A binder for this site has to solve two chemical problems at once: covering exposed nonpolar side chains, and accommodating the acidic and basic groups beside them, which are costly to take out of water without a partner. The target is a pentapeptide repeat-containing protein from Rhodobacterales, and the site consists mostly of loops, with a short stretch of strand. The binder is an antibody Fv. All structures here are modeled, and every effect on binding is a prediction rather than a measurement.

Target sequence: MLGRCSGCTFEQMDLTGRKLTGIDLTEAQLRDVDFSEAGLNLSLFDQATLENVSFASADLTGASFTGAKLINVTFENAVLKAAVFEDAILIDTDLDAGIYCNTQVPDETMVSTECD

Starting design: VH: QVQLQQWGAGLLKPSETLSLTCAVYGGSVSVSMWSWIRQPPGKGLEWIGEIIAGLIPFYNPSLKSRVTMSVDTSKNQFSLKVSSVTAADTAVYFCAREPTIFSDSGVWGKGTTVTVSS VL: QSVLTQPPSASGTPGQRVSISCSGSSSNIGRLKVWWYQQLPGTAPKLLIFKNNKRPSGVPDRFSGSKSGTSASLAISGLRSEDEADYYCAAFDSSLEMVVFGTGTKVTVL

Structure prediction before any mutation:
């Protein structure tokens, strides 16, 4: 419902707390974007490039980052339930700061350490 | 440095549609989040909504049924329409660029006074 | 019915410190960022503070912001006659899904 902006460029945006369920940012270029506390359930970041992006405490349930490049991205307390990071490239990015449940990490391993 | 210039009809009769336009200079309308805010005479600020080019706008729930916002990338402009106006829509209307931690880019237009006759 | 409550007025003499409170809730100030605007008579609001306590270029350091719990505060030190204006806090409210503004505070320099 929020729409689709495949291949778009987002720069220097404050999207904190916004309800962005199902947003399609496939192949997008995101630089200096704050998604902290946002609702990003079922969002698509496949093949996107993210630089200096915060997902702190965001809800990324069912989100996909397949093949994405993440540079200096924050996941502190992000909900990563059923999120997918297959083939993602992580640079200066600590994915372990997120909350895992049925989460596929970049090496294709499924991690379920924090279901509940 | 981004600058905003706004215009539109300032005197309306009840039931008409308010239409305002904001032109962006010194930057691209396609790379920021843009908003409209209004201020009734002698009162505080009320957020109308915000828009990113290519996405569905976010609207104040109490106004949502009457408000349409849009972006015209070819003219580097964004717009507001408010349908079925009443005296309660009398206000100064401002366009603005949303502030971020990455720049001091929070910029407002000078305002457009809109009066809805009784 | 305002979501963010401010005192309607505050006053001081030149050189004094004035503080303006902004009372919110866990759905706005408690979880999300606060910003402040100064509105001189007859003009558009001007951004004074963003991300709780950051000043844009050109805003004097005698303006400062802070946040604790569900409340925020704007302080003006070294009060000057040109500071006489209306001041508004603002935040996004995740429950209402909208930006909310404070009720506004008129600062008078005596």
């Amino acid at each position: 419902m929020l729409g689709r902006c495949s291949g778009c460029t987002f720069e220097q945006m404050d999207l904190t707390g916004r309800k962005l369920t199902g947003i399609d940012l496939t192949e997008a270029q995101l630089r200096d974007v704050d998604f902290s506390e946002a609702g990003l359930n079922l969002s698509l970041f496949d093949q996107a490039t993210l630089e200096n992006v915060s997902f702190a405490s965001a809800d990324l349930t069912g989100a996909s980052f397949t093949g994405a490049k993440l540079i200096n991205v924050t996941f502190e307390n992000a909900v990563l339930k059923a999120a997918v990071f297959e083939d993602a490239i992580l640079i200066d990015t600590d994915l372990d700061a997120g909350i895992y449940c049925n989460t596929q990490v970049p090496d294709e391993t499924m991690v379920s350490t924090e279901c509940d | 440095q981004v600058q905003l210039q706004q215009w539109g009809a300032g005197l309306l009769k009840p039931s008409e549609t308010l239409s305002l336009t904001c032109a962006v200079y010194g930057g691209s309308v396609s790379v920021s989040m843009w908003s409209w805010i209004r201020q009734p005479p002698g009162k505080g600020l009320e957020w109308i909504g915000e828009i990113i080019a290519g996405l569905i706008p976010f609207y104040n729930p109490s106004l949502k049924s009457r408000v349409t916002m849009s972006v015209d990338t070819s003219k580097n402009q964004f717009s507001l329409k408010v349908s079925s106006v009443t005296a309660a829509d009398t206000a100064v209307y401002f366009c603005a660029r949303e502030p971020t931690i990455f720049s001091d880019s929070g910029v407002w237009g000078k305002g457009t006074t809109v009066t809805v006759s009784s | 019915q305002s979501v963010l409550t401010q005192p309607p007025s505050a006053s001081g003499t030149p050189g004094q410190r004035v503080s303006i409170s902004c009372s919110g809730s866990s759905s706005n100030i408690g979880r999300l960022k606060v910003w402040w605007y100064q509105q001189l008579p007859g003009t558009a609001p001007k951004l004074l503070i963003f991300k709780n306590n950051k000043r844009p270029s050109g805003v004097p350091d005698r303006f400062s912001g802070s946040k604790s719990g569900t409340s925020a505060s704007l302080a003006i030190s070294g009060l000057r006659s040109e500071d006489e204006a209306d001041y508004y806090c603002a935040a996004f409210d995740s429950s209402l899904e909208m930006v909310v503004f404070g009720t506004g505070t008129k600062v008078t320099v005596l």

Residues are numbered sequentially along each chain, not by an antibody convention. At the start, heavy-chain CDR-H2 covers a nonpolar patch that includes target Leu2, Phe10, Met13 and Ile23, while the light chain meets the loop around target Gly17 and several nearby carboxylates. Each trial modifies the template, the best design so far, and is compared with it.

## Trial 1: light-chain 92

Changing light-chain phenylalanine 92 to glutamate is predicted to be highly damaging. In the template, this CDR-L3 ring rests against target Gly17 and Arg18. The variant cannot be placed reliably on the target, so its contacts are unknown. A carboxylate might seem a natural partner for arginine, but it probably cannot replace the broad, flat surface of the ring.

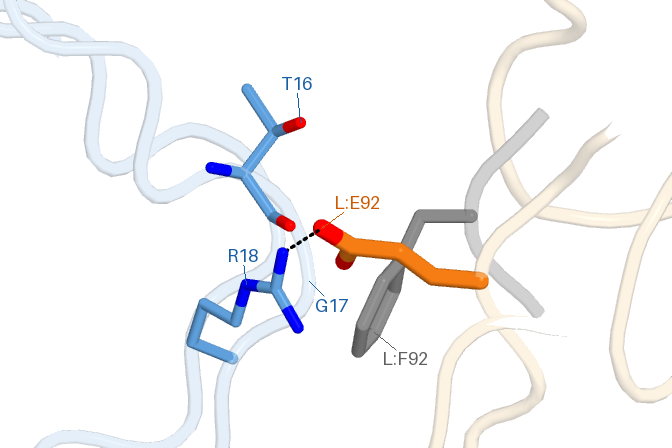
Light-chain phenylalanine 92 (gray, old) to glutamate (orange, new), with target Thr16, Gly17 and Arg18 in blue. The close-ups each come from a single predicted structure, whose polar contacts are dashed; the text follows the consensus of the predictions, so the two can differ.

## Trial 2: heavy-chain 101

The substitution of heavy-chain isoleucine 101 to threonine is expected to enhance affinity. The isoleucine, in CDR-H3, has no consistent partner, whereas threonine hydrogen-bonds to target Asp34. Nearby, heavy-chain Phe102 shifts from target Gln12 toward Val33 and Asp34, and light-chain Lys33 loses its salt bridge to Asp34. A small hydroxyl-bearing side chain appears to suit this acidic spot, and Thr101 enters the template.

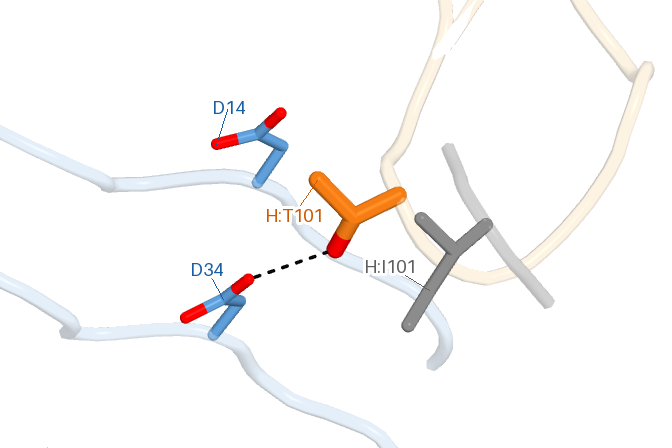
Heavy-chain isoleucine 101 to threonine, with target Asp14 and Asp34.

## Trial 3: heavy-chain 52

With heavy-chain isoleucine 52 changed to tyrosine, the design is predicted to bind far worse. In the starting model, this CDR-H2 isoleucine nestles among target Phe10, Met13 and Leu15. No trustworthy complex emerges for the variant. Tyrosine's long, rigid ring and polar tip may simply not fit this nonpolar space.

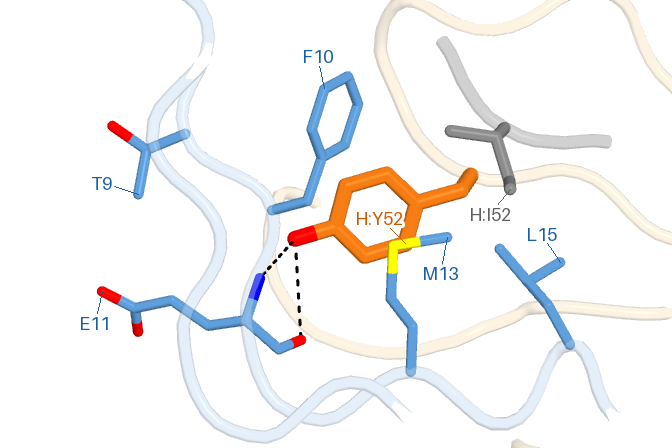
Heavy-chain isoleucine 52 to tyrosine, with target Phe10, Met13, Leu15 and their neighbors.

## Trial 4: heavy-chain 32

Converting heavy-chain serine 32 to aspartate is expected to reduce affinity. Either residue only grazes target Met13 from CDR-H1, so the local contact explains little. Elsewhere, however, the rearrangement of trial 2 reverses: heavy-chain Thr101 loses its hydrogen bond to target Asp34, heavy-chain Phe102 returns to target Gln12, and light-chain Lys33 regains its salt bridge. The added charge may act indirectly by unsettling CDR-H3.

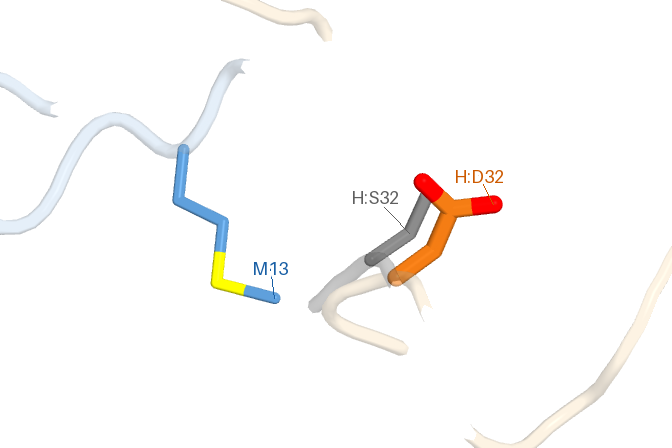
Heavy-chain serine 32 to aspartate, with target Met13.

## Trial 5: light-chain 94

The change of light-chain serine 94 to isoleucine is favored by the calculation. Serine hardly reaches target Gly17 from CDR-L3, while isoleucine settles against it. Glycine leaves its backbone accessible, and a larger nonpolar side chain plausibly helps by covering that surface. Ile94 is carried forward.

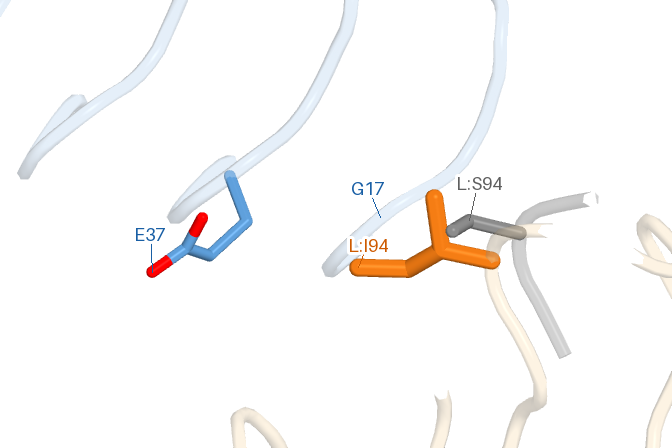
Light-chain serine 94 to isoleucine, with target Gly17 and Glu37.

## Trial 6: heavy-chain 33 and 97

Together, heavy-chain methionine 33 to phenylalanine and heavy-chain arginine 97 to asparagine are predicted to be strongly deleterious. Met33 in CDR-H1 lies against target Leu15, while Arg97, at the base of CDR-H3, makes no lasting target contact. The variant has no dependable binding geometry. A rigid ring could crowd Leu15, or losing the arginine could disturb the antibody loop, but this trial cannot separate the two.

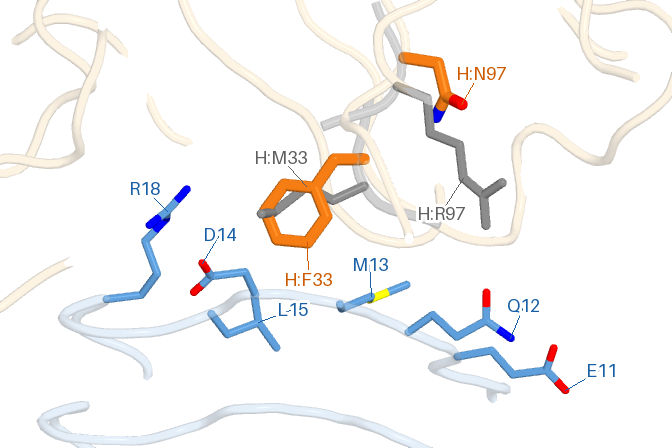
Heavy-chain methionine 33 to phenylalanine and arginine 97 to asparagine, with target Glu11 through Leu15 and Arg18.

## Trial 7: heavy-chain 102 and light-chain 97

A design combining heavy-chain phenylalanine 102 to histidine with light-chain glutamate 97 to glutamine is predicted to bind better. In CDR-H3, Phe102 lies along target Asp32, Val33 and Asp34, whereas histidine sits against Gln12 and Asp32. The adjacent heavy-chain Thr101 gains packing with target Gln12 and hydrogen bonds to the backbones of Gln12 and Asp32.

In CDR-L3, glutamine gives up glutamate's salt bridge to target Lys19, but hydrogen-bonds to the backbone of Gly17 and Lys19 and rests against Arg18 and Lys19. Its amide can donate hydrogen bonds, which a charged carboxylate cannot. The new backbone contacts may explain the gain, although neither substitution can be credited alone. Both join the template.

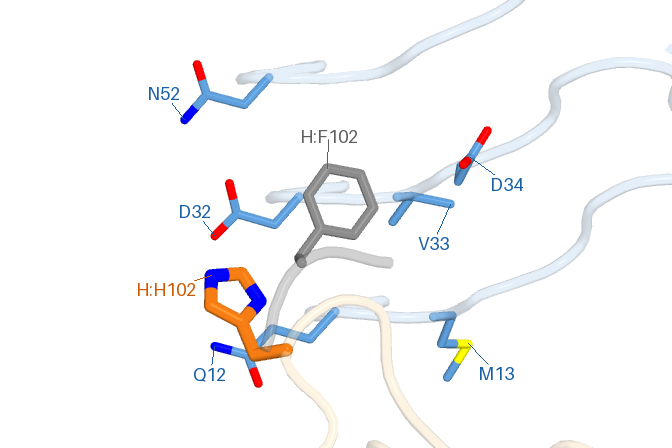
Heavy-chain phenylalanine 102 to histidine, with target residues including Gln12, Asp32, Val33 and Asp34.

## Trial 8: light-chain 97

Switching light-chain glutamine 97 to aspartate is disfavored by the calculation. The hydrogen bonds to the backbone of target Gly17 and Lys19 disappear, leaving only a glancing contact with Lys19. Aspartate is shorter and lacks the amide donor, which suggests that reach and hydrogen bonding matter more here than a charge opposite to the lysine's.

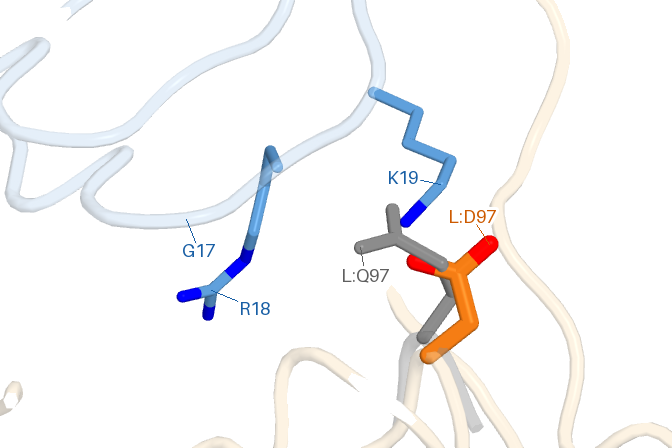
Light-chain glutamine 97 to aspartate, with target Gly17, Arg18 and Lys19.

## Trial 9: heavy-chain 58 and 101

Pairing heavy-chain phenylalanine 58 to leucine with heavy-chain threonine 101 to leucine is predicted to be neutral. Phe58 in CDR-H2 covers target Arg18, Lys19 and Leu20, while leucine merely brushes Arg18. Leu101 loses threonine's hydrogen bond to the target Asp32 backbone, keeps the main-chain bond to Gln12, and extends its packing to Met13, Val33 and Asp34. Gains and losses may cancel, or both may be small. The template stays as it is.

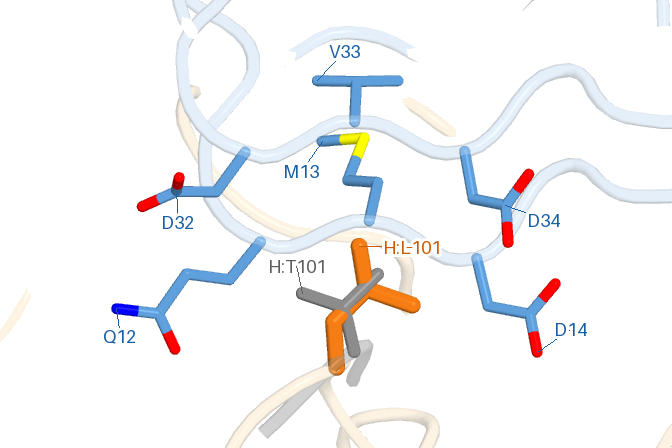
Heavy-chain threonine 101 to leucine, with target Gln12 through Asp14 and Asp32 through Asp34.

## Trial 10: heavy-chain 32 and 55

Little change in affinity is expected from heavy-chain serine 32 to methionine together with heavy-chain leucine 55 to methionine. Met32 skims target Glu11 and Gln12 as well as Met13, without packing firmly. In CDR-H2, Met55 retains leucine's contacts with target Cys5 and Ile23 and trades Gly3 and Arg4 for Phe10. A flexible nonpolar side chain seems to serve this patch comparably, but neither substitution is kept.

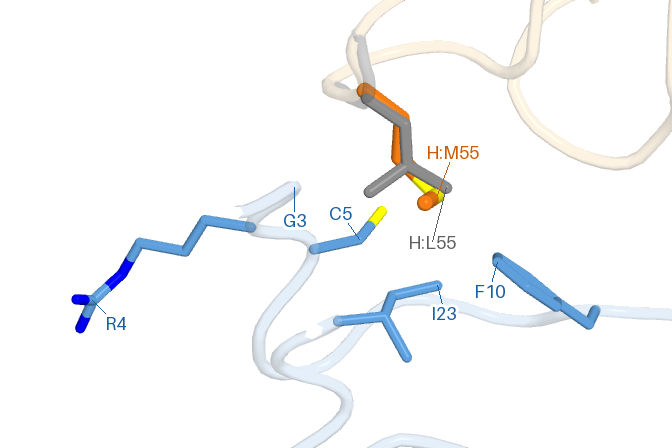
Heavy-chain leucine 55 to methionine, with target Gly3, Arg4, Cys5, Phe10 and Ile23.

## Trial 11: light-chain 33

Shortening light-chain lysine 33 to serine is predicted to be tolerated, with no clear gain or loss. This CDR-L1 lysine pairs with target Asp14 and Asp34 in the starting design, but has no persistent target contact in the current template. Serine has none either, so there is probably little to lose. The template retains lysine.

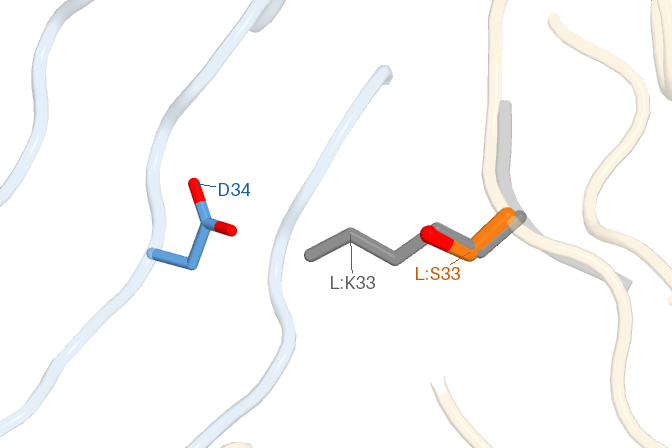
Light-chain lysine 33 to serine, with target Asp34.

## Trial 12: heavy-chain 102

After a change of heavy-chain histidine 102 to arginine, the design is predicted to bind about as well as before. Both side chains lie against target Gln12 and Asp32, and arginine adds a salt bridge to Asp32. The cost of desolvating the charges and ordering a long side chain may offset that attraction. Histidine stays.

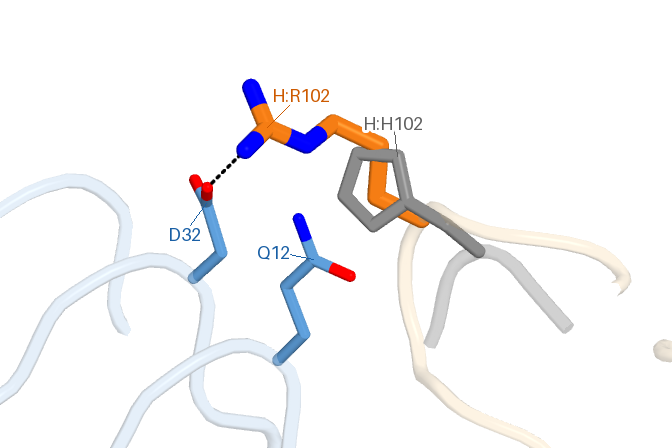
Heavy-chain histidine 102 to arginine, with target Gln12 and Asp32.

## Trial 13: heavy-chain 55 and light-chain 97

Heavy-chain leucine 55 to phenylalanine, made alongside light-chain glutamine 97 to lysine, is expected to reduce affinity sharply. In the template, Leu55 fits against target Gly3, Arg4, Cys5 and Ile23, and Gln97 bonds to the target backbone at Gly17 and Lys19. The variant's placement is too uncertain to interpret. The ring may be too bulky, or the lysine may be repelled by target Arg18 and Lys19, and either or both could be responsible.

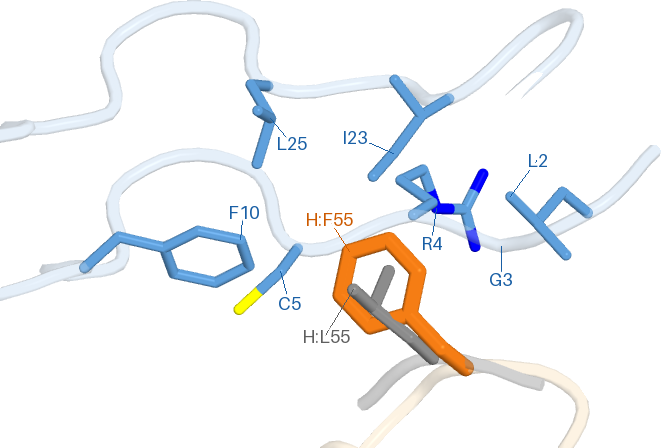
Heavy-chain leucine 55 to phenylalanine, with target residues including Gly3, Arg4, Cys5, Phe10 and Ile23.

## Trial 14: heavy-chain 58 and light-chain 51

Combining heavy-chain phenylalanine 58 to asparagine with light-chain lysine 51 to arginine is predicted to be advantageous. Asn58 abandons the ring's contacts with target Arg18, Lys19 and Leu20. In CDR-L2, where Lys51 has no regular partner, arginine forms salt bridges with target Asp14 and Asp34. Its broad guanidinium group can span neighboring carboxylates, a plausible source of the gain, although neither substitution is tested alone. Both are adopted.

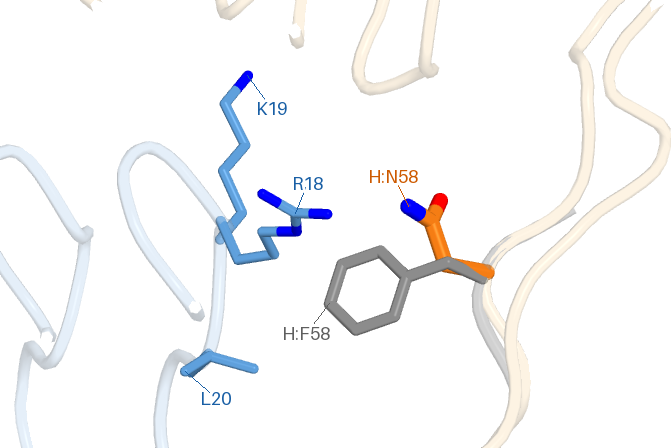
Heavy-chain phenylalanine 58 to asparagine, with target Arg18, Lys19 and Leu20.

## The resulting design

The design from trial 14 is the best overall and is predicted to bind far better than the start. It carries heavy-chain Asn58, Thr101 and His102, and light-chain Arg51, Ile94 and Gln97.

Final design: VH: QVQLQQWGAGLLKPSETLSLTCAVYGGSVSVSMWSWIRQPPGKGLEWIGEIIAGLIPNYNPSLKSRVTMSVDTSKNQFSLKVSSVTAADTAVYFCAREPTTHSDSGVWGKGTTVTVSS VL: QSVLTQPPSASGTPGQRVSISCSGSSSNIGRLKVWWYQQLPGTAPKLLIFRNNKRPSGVPDRFSGSKSGTSASLAISGLRSEDEADYYCAAFDISLQMVVFGTGTKVTVL

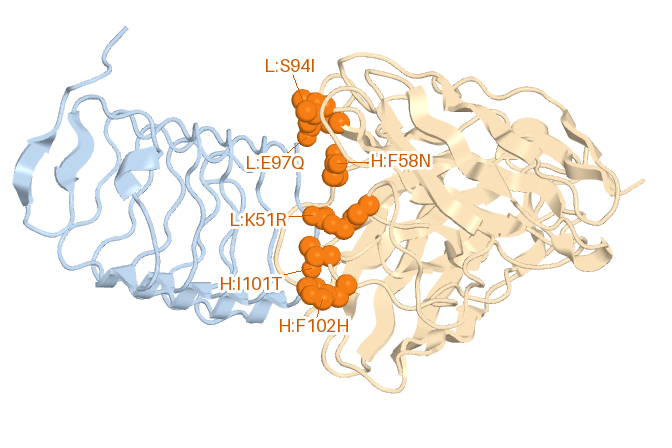
The final complex, with the target in pale blue, the binder in pale orange and side chains that differ from the start as orange spheres.

## What this target wants

Over the target's nonpolar patch, the predictions favor aliphatic or flexible side chains: heavy-chain Met33, Ile52 and Leu55, with methionine a plausible alternative at 55. Around target Gly17 to Lys19, they favor light-chain residues offering a ring at 92, nonpolar bulk at 94 and an amide long enough to reach the backbone at 97. Heavy-chain Glu50 and Glu98 pair with target Arg18 in the final model, though neither is varied.

Near target Asp14, Asp32 and Asp34, the favored arrangement has arginine at light-chain 51 and backbone hydrogen bonds from heavy-chain 101. Threonine is preferred to isoleucine there, although leucine is tolerated in one pairing. Histidine and arginine serve about equally at heavy-chain 102, and heavy-chain 58 need not be aromatic in the combinations tried.

The predictions argue against tyrosine at heavy-chain 52, glutamate at light-chain 92, and aspartate at heavy-chain 32 or light-chain 97. Phenylalanine at heavy-chain 33 or 55, asparagine at heavy-chain 97 and lysine at light-chain 97 also deserve caution, though the evidence against them comes only from paired substitutions.